# Mutating a minibinder against a HicB-like antitoxin

Our target was a HicB-like antitoxin domain-containing protein from Gammaproteobacteria.

Target sequence: MRCSPVFYPAKFEQEGQAYNVSFRDIPEAITCGDNFEDALHMAKDALFTSVDFYREEDRTLPPPSECQEGEILIALDLALT

Starting minibinder: QSYYSKKEYKKLIRELYEILKSKSSNARKEAEILLKYSENGSEERLETIFRRMVLFARFYERHQ

In silico complex, binder last:
Amino acid sequence: MRCSPVFYPAKFEQEGQAYNVSFRDIPEAITCGDNFEDALHMAKDALFTSVDFYREEDRTLPPPSECQEGEILIALDLALT
Amino acid sequence: QSYYSKKEYKKLIRELYEILKSKSSNARKEAEILLKYSENGSEERLETIFRRMVLFARFYERHQ
Repeated sequence: MRCSPVFYPAKFEQEGQAYNVSFRDIPEAITCGDNFEDALHMAKDALFTSVDFYREEDRTLPPPSECQEGEILIALDLALT
Repeated sequence: QSYYSKKEYKKLIRELYEILKSKSSNARKEAEILLKYSENGSEERLETIFRRMVLFARFYERHQ
């Protein structure tokens, strides 16, 4: 089995110093952070923990969309799940 | 390590949903997504959703 991560684009919407984070491909993976670094950490965690939702429902993850302008690619390492 | 039962998590999630719903249309939309995924699922799913709801509740209290 390959150990390469899969990358999903995330939208970071800034409000003051904090950020809202959402994923177009994985609607349940929404979160937020108090600053950009915190939001990056929260985005990785939200993506990772959302895999369990799909597993519980016996669903496969949607394929990642191409990153659009202003989005940030977030790694999901499936070998760790 | 779960601190609450499924029933307790569902109650807390609904209370947080009502708080978020009153904050803004964006907070309501985010809370509705999380509430939807809390209707069925394991205790682990409910704990995850609860933690995300708390994050949003703090976010909208601190960063409005």

Every structure and outcome here was predicted by computer, and none was tested at the bench.

## R45→E

Let's begin in the binder's third helix, where R45→E made the modelled interaction weaker. The arginine had formed salt bridges with target E56 and E57, while lying against F53 and hydrogen-bonding to its backbone. The mutant could not be placed reliably, but a negative charge beside those glutamates would probably be repelled.

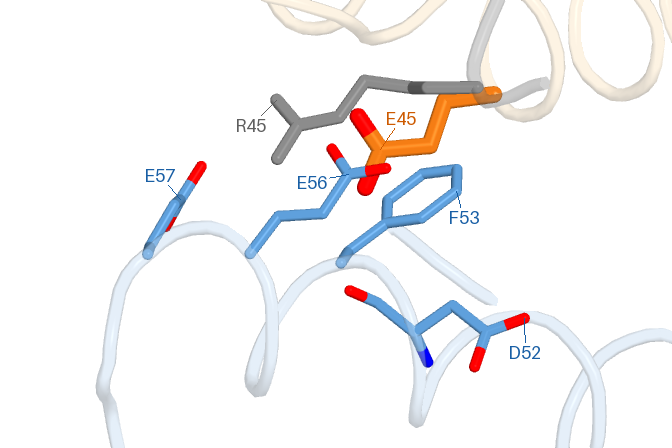
R45→E laid onto the earlier pose, with the old side chain gray, the new one orange, and target D52, F53, E56 and E57 blue. These views use one predicted model apiece and draw its polar contacts as dashes; some don't hold up in repeat predictions, and the text doesn't count them.

## R45→M

What about a neutral residue? The R45→M mutant was also predicted to bind more weakly than the start, and its pose was uncertain. Methionine is long and flexible but cannot pair with target E56 or E57, which suggests that the positive charge mattered.

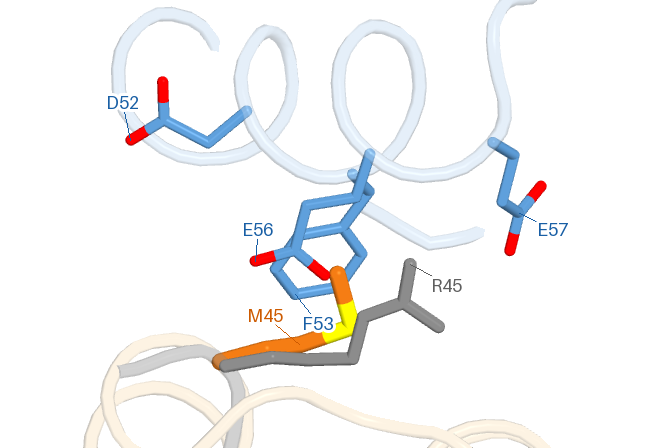
R45→M laid onto the earlier pose, near target F53, E56 and E57.

## T48→H

One turn along the helix, T48→H weakened the modelled interaction. Threonine had rested against target F53, and the bulkier histidine may not have fitted there. With no dependable pose for the mutant, that remained an inference.

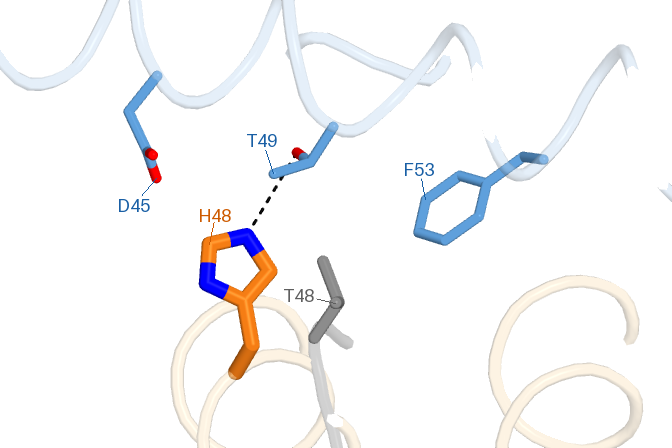
T48→H with target D45, T49 and F53.

## S42→N

In the loop before that helix, S42→N gave weaker predicted binding, so the start remained the running best. The serine had hydrogen-bonded to target E56. Asparagine can donate hydrogen bonds too, but perhaps its longer side chain did not suit the spacing. How this mutant sat on the target was unclear.

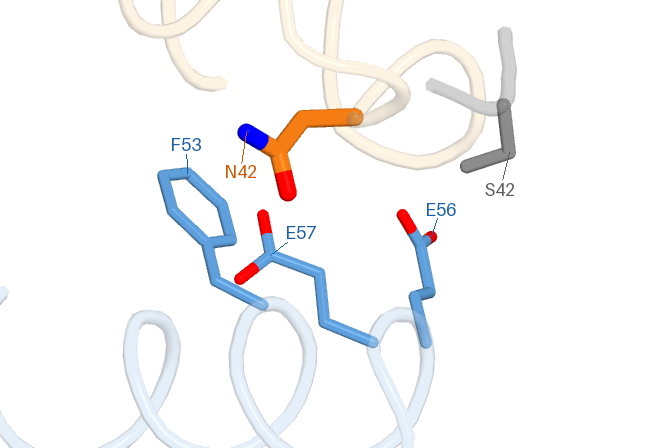
S42→N laid onto the earlier pose, beside target F53, E56 and E57.

## R62→K

Now move to the far end of the third helix. The R62→K mutant was predicted to bind more tightly and became the running best. Lysine kept the salt bridge to target D34. Elsewhere, binder L55 came against target M42, while binder Y37 lost its hydrogen bond to target E28. A small change in seating may have helped, since the contact at position 62 did not itself explain the gain.

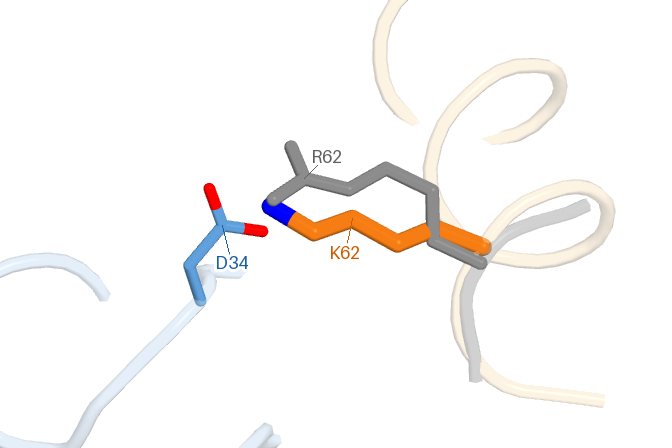
R62→K with target D34.

## E30→Q

In the second helix, E30→Q made the modelled interaction much stronger, and it was carried forward with K62. Both side chains leaned on target I30, but glutamine added a hydrogen bond to target N20. An amide can donate as well as accept hydrogen bonds, and shedding a negative charge probably also suited this acidic target.

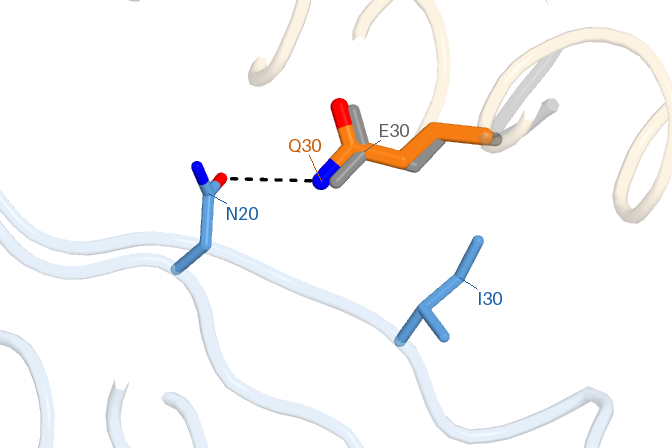
E30→Q with target N20 and I30.

## R52→H

With R52→H, in the middle of the third helix, predicted binding became far weaker. Consider what the arginine had been doing: it hydrogen-bonded to target T49 and S50 and to the backbones of E28 and A46, and it lay against A46. The mutant had no trustworthy pose, most likely because histidine lacked the reach and the donors to sustain that network.

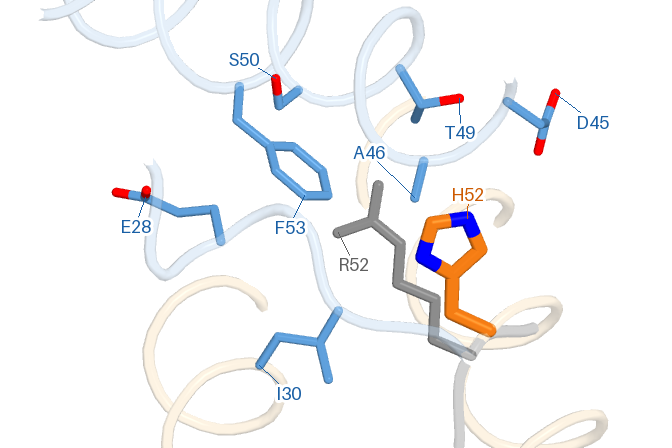
R52→H among target E28, A46, T49 and S50.

## Y37→K

Back in the second helix, the Y37→K mutant was predicted to bind much more weakly than the running best. Tyrosine had nestled against target E28 and F53. You might expect lysine to suit a nearby glutamate, but no convincing arrangement emerged. The broad ring seemed to offer something a thin, charged chain could not.

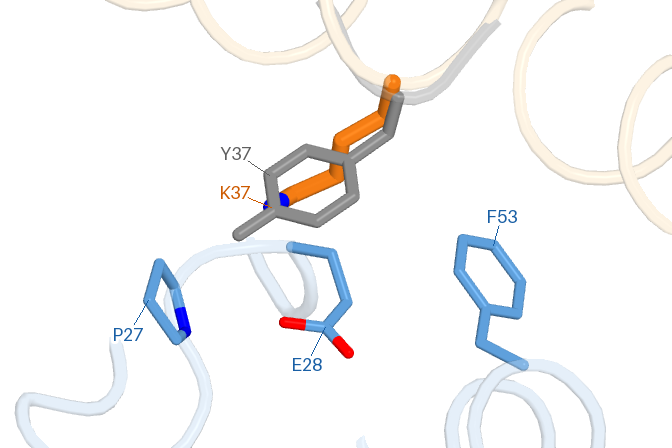
Y37→K laid onto the earlier pose, near target P27, E28 and F53.

## E44→K

Early in the third helix, the charge reversal E44→K strengthened the modelled interaction. The glutamate had sat close to target D52, acid beside acid. Lysine lay against that aspartate and formed a salt bridge, apparently turning repulsion into attraction. The running best now carried Q30, K44 and K62.

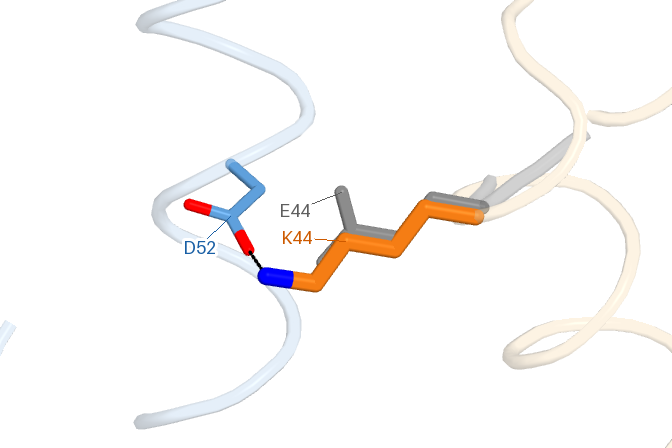
E44→K with target D52.

## R45→N

Next door, R45→N led to weaker predicted binding. Asparagine touched target D52, F53 and E56, and hydrogen-bonded to E56 and the D52 backbone. However, the salt bridges to E56 and E57 and the bond to the F53 backbone were gone, and binder Y37 came away from F53. As with glutamate and methionine, losing the positive charge was the likely cost.

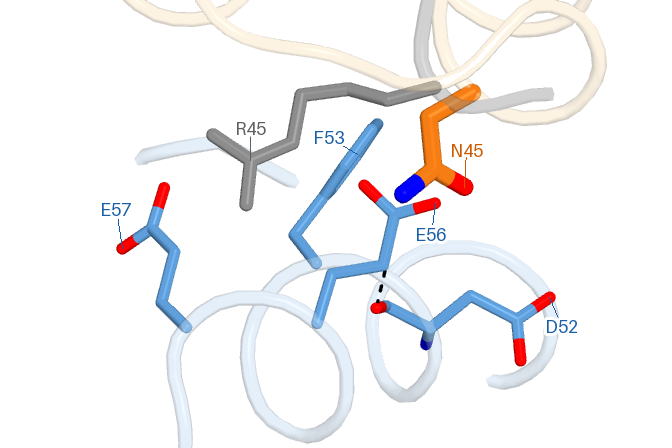
R45→N with target D52, F53, E56 and E57.

## T48→A

The modelled interaction got much weaker with T48→A in the third helix. Alanine still touched target F53, as threonine had, and the losses appeared farther away. Binder R52 lost its hydrogen bond to target S50, while binder L55 and F59 parted from target M42 and Y19, respectively. Taken with the histidine mutant, this suggested that threonine's size and shape helped seat the whole helix.

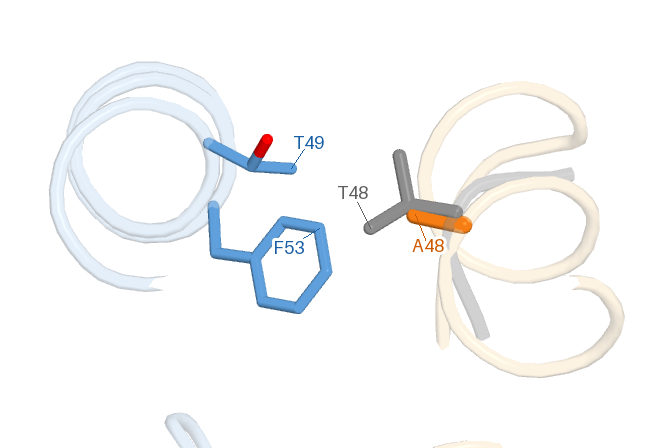
T48→A with target T49 and F53.

## H63→I

In the binder's tail, H63→I left predicted binding about the same, and it was not kept. Histidine had touched target A18 and hydrogen-bonded to D34, whereas isoleucine only grazed target E15. Those tail contacts apparently contributed little.

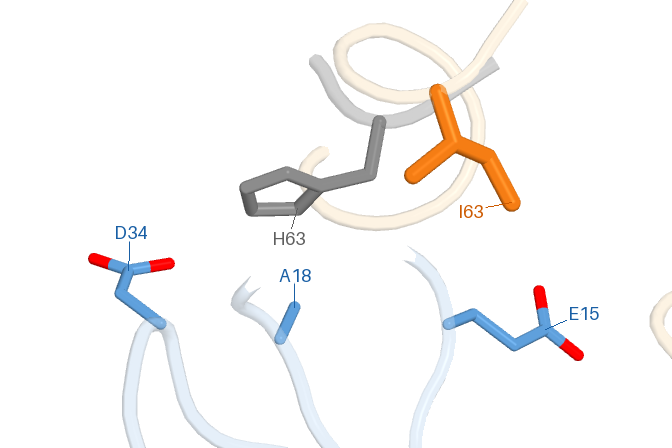
H63→I with target E15, A18 and D34.

## F59→I

Late in the third helix, F59→I produced a mutant predicted to bind far more weakly. Phenylalanine had spread across target E15, A18, Y19, N20 and C32. Isoleucine kept only C32 of these and met G33 and D34 instead. Binder Q30 also lost its hydrogen bond to target N20. Binder Y60 gained packing and a hydrogen bond with target E15, but that did not compensate. A short, branched side chain probably could not cover these strands as a flat ring had.

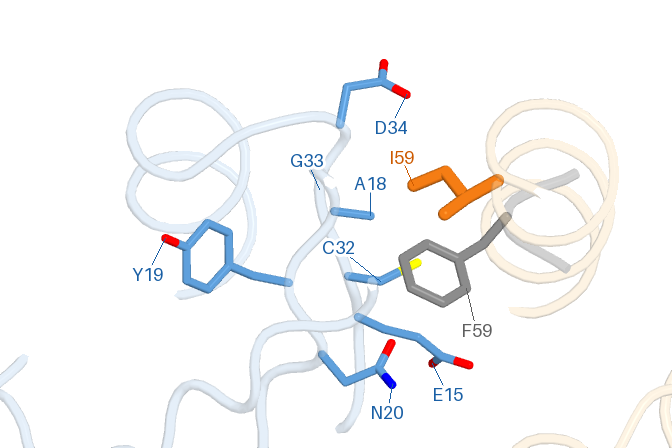
F59→I with target E15, A18, Y19, N20, C32, G33 and D34.

## F59→W

And a larger side chain at the same spot? With F59→W, the modelled interaction was essentially unchanged. Tryptophan preserved the phenylalanine's contacts, which fitted the idea that this patch favored an aromatic ring. It also reached target G33 and hydrogen-bonded to its backbone, and binder K62 settled against target D34. The extra contacts brought no clear benefit, so the running best kept F59.

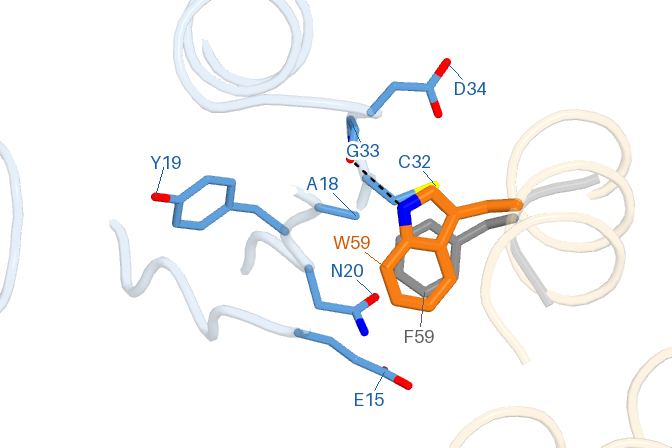
F59→W with target E15, A18, Y19, N20, C32 and G33.

## Y60→L

One residue further on, Y60→L weakened the modelled interaction sharply. Its own contacts hardly explained that: tyrosine had only brushed target E15 and N20, and leucine made no lasting contact. But binder F56 lost its hold on target I30, T31 and C32, even as binder I33 picked up target P27. The tyrosine may have been supporting F56 from a helical turn away.

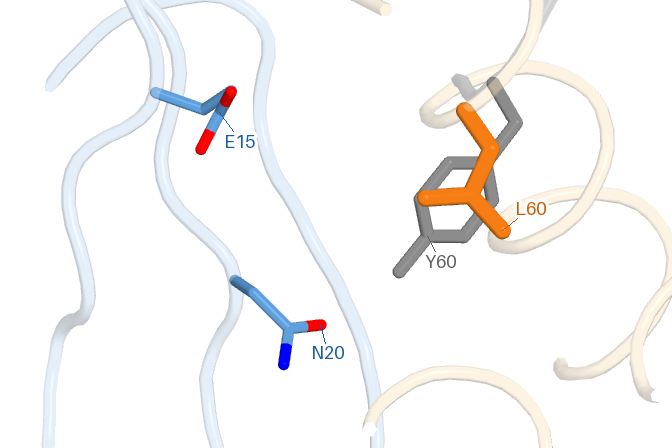
Y60→L with target E15 and N20.

## I33→Y

Predicted binding was much weaker for I33→Y, in the second helix. Isoleucine had sat against target I30 alongside binder Q30, L34 and F56. The mutant's position on the target was unresolved, but a large ring with a polar tip could well have overcrowded that cluster.

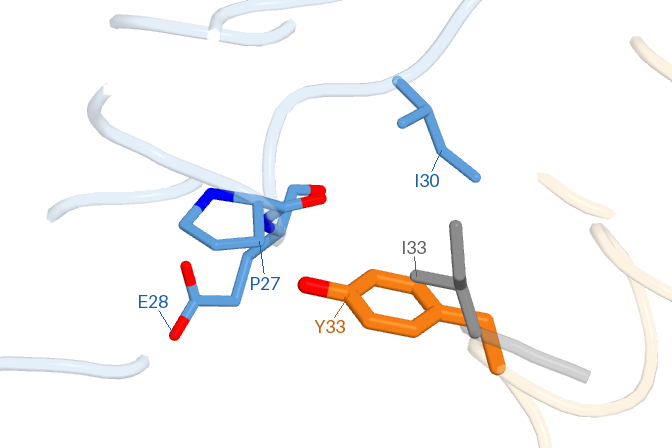
I33→Y with target P27, E28 and I30.

## Y37→K revisited

Tried again, now with K44 present, Y37→K was predicted to bind more weakly than the running best. Lysine gave up the ring's contacts with target E28 and F53 for a salt bridge to target E57, which also put it near the positive target R59. Binder I49 lost contact with target F53, and binder R45 lost its bond to that residue's backbone. New packing of binder R45 against target E57, and of binder R52 against F53, did not make up the difference. In both backgrounds, the missing ring seemed the likeliest cause.

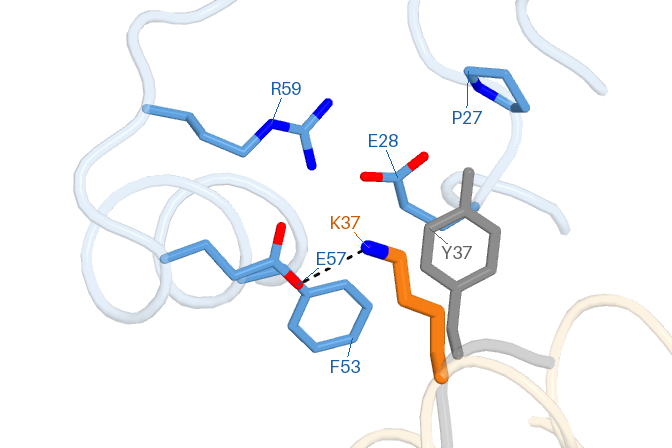
Y37→K with target E28, F53, E57 and R59.

## The final design and what the target wants

The best design of the series combined E30→Q, E44→K and R62→K. It had a confidently modelled interface and was predicted to bind far more tightly than the start.

Final sequence: QSYYSKKEYKKLIRELYEILKSKSSNARKQAEILLKYSENGSEKRLETIFRRMVLFARFYEKHQ

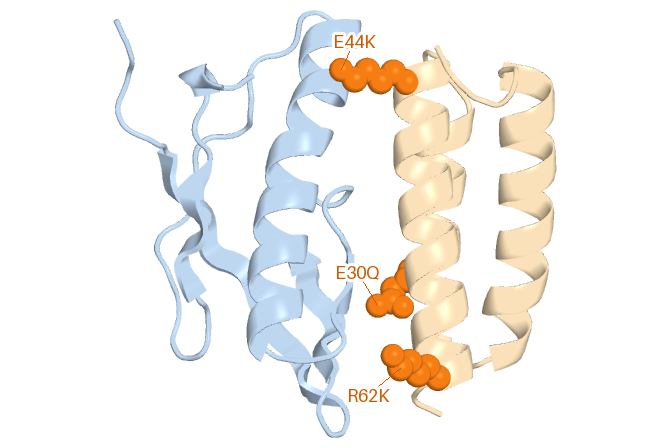
The whole final complex, with the target pale blue, the binder pale orange, and the side chains from E30→Q, E44→K and R62→K as orange spheres.

So what should you take away? The predictions favored a binder that fitted closely around target I30 and F53. Binder Q30, I33, L34 and F56 surrounded the first, with the neutral amide of Q30 also reaching target N20. Binder Y37, R45, T48 and I49 surrounded the second. Nearby, the predictions preferred arginine's long reach at binder position 52, and an aromatic ring, phenylalanine or tryptophan, at 59.

Around that core, they favored positive charges facing the target's acids: binder K44 for D52, R45 for E56 and E57, and K62 for D34. They also preferred a small serine at binder position 42 and a tyrosine at 60, while position 63 tolerated a change.

The things to avoid, by these predictions, were acids facing acids, extra bulk at binder position 33, a larger or smaller residue at 48, and the loss of a ring at 37, 59 or 60, even where that ring scarcely met the target.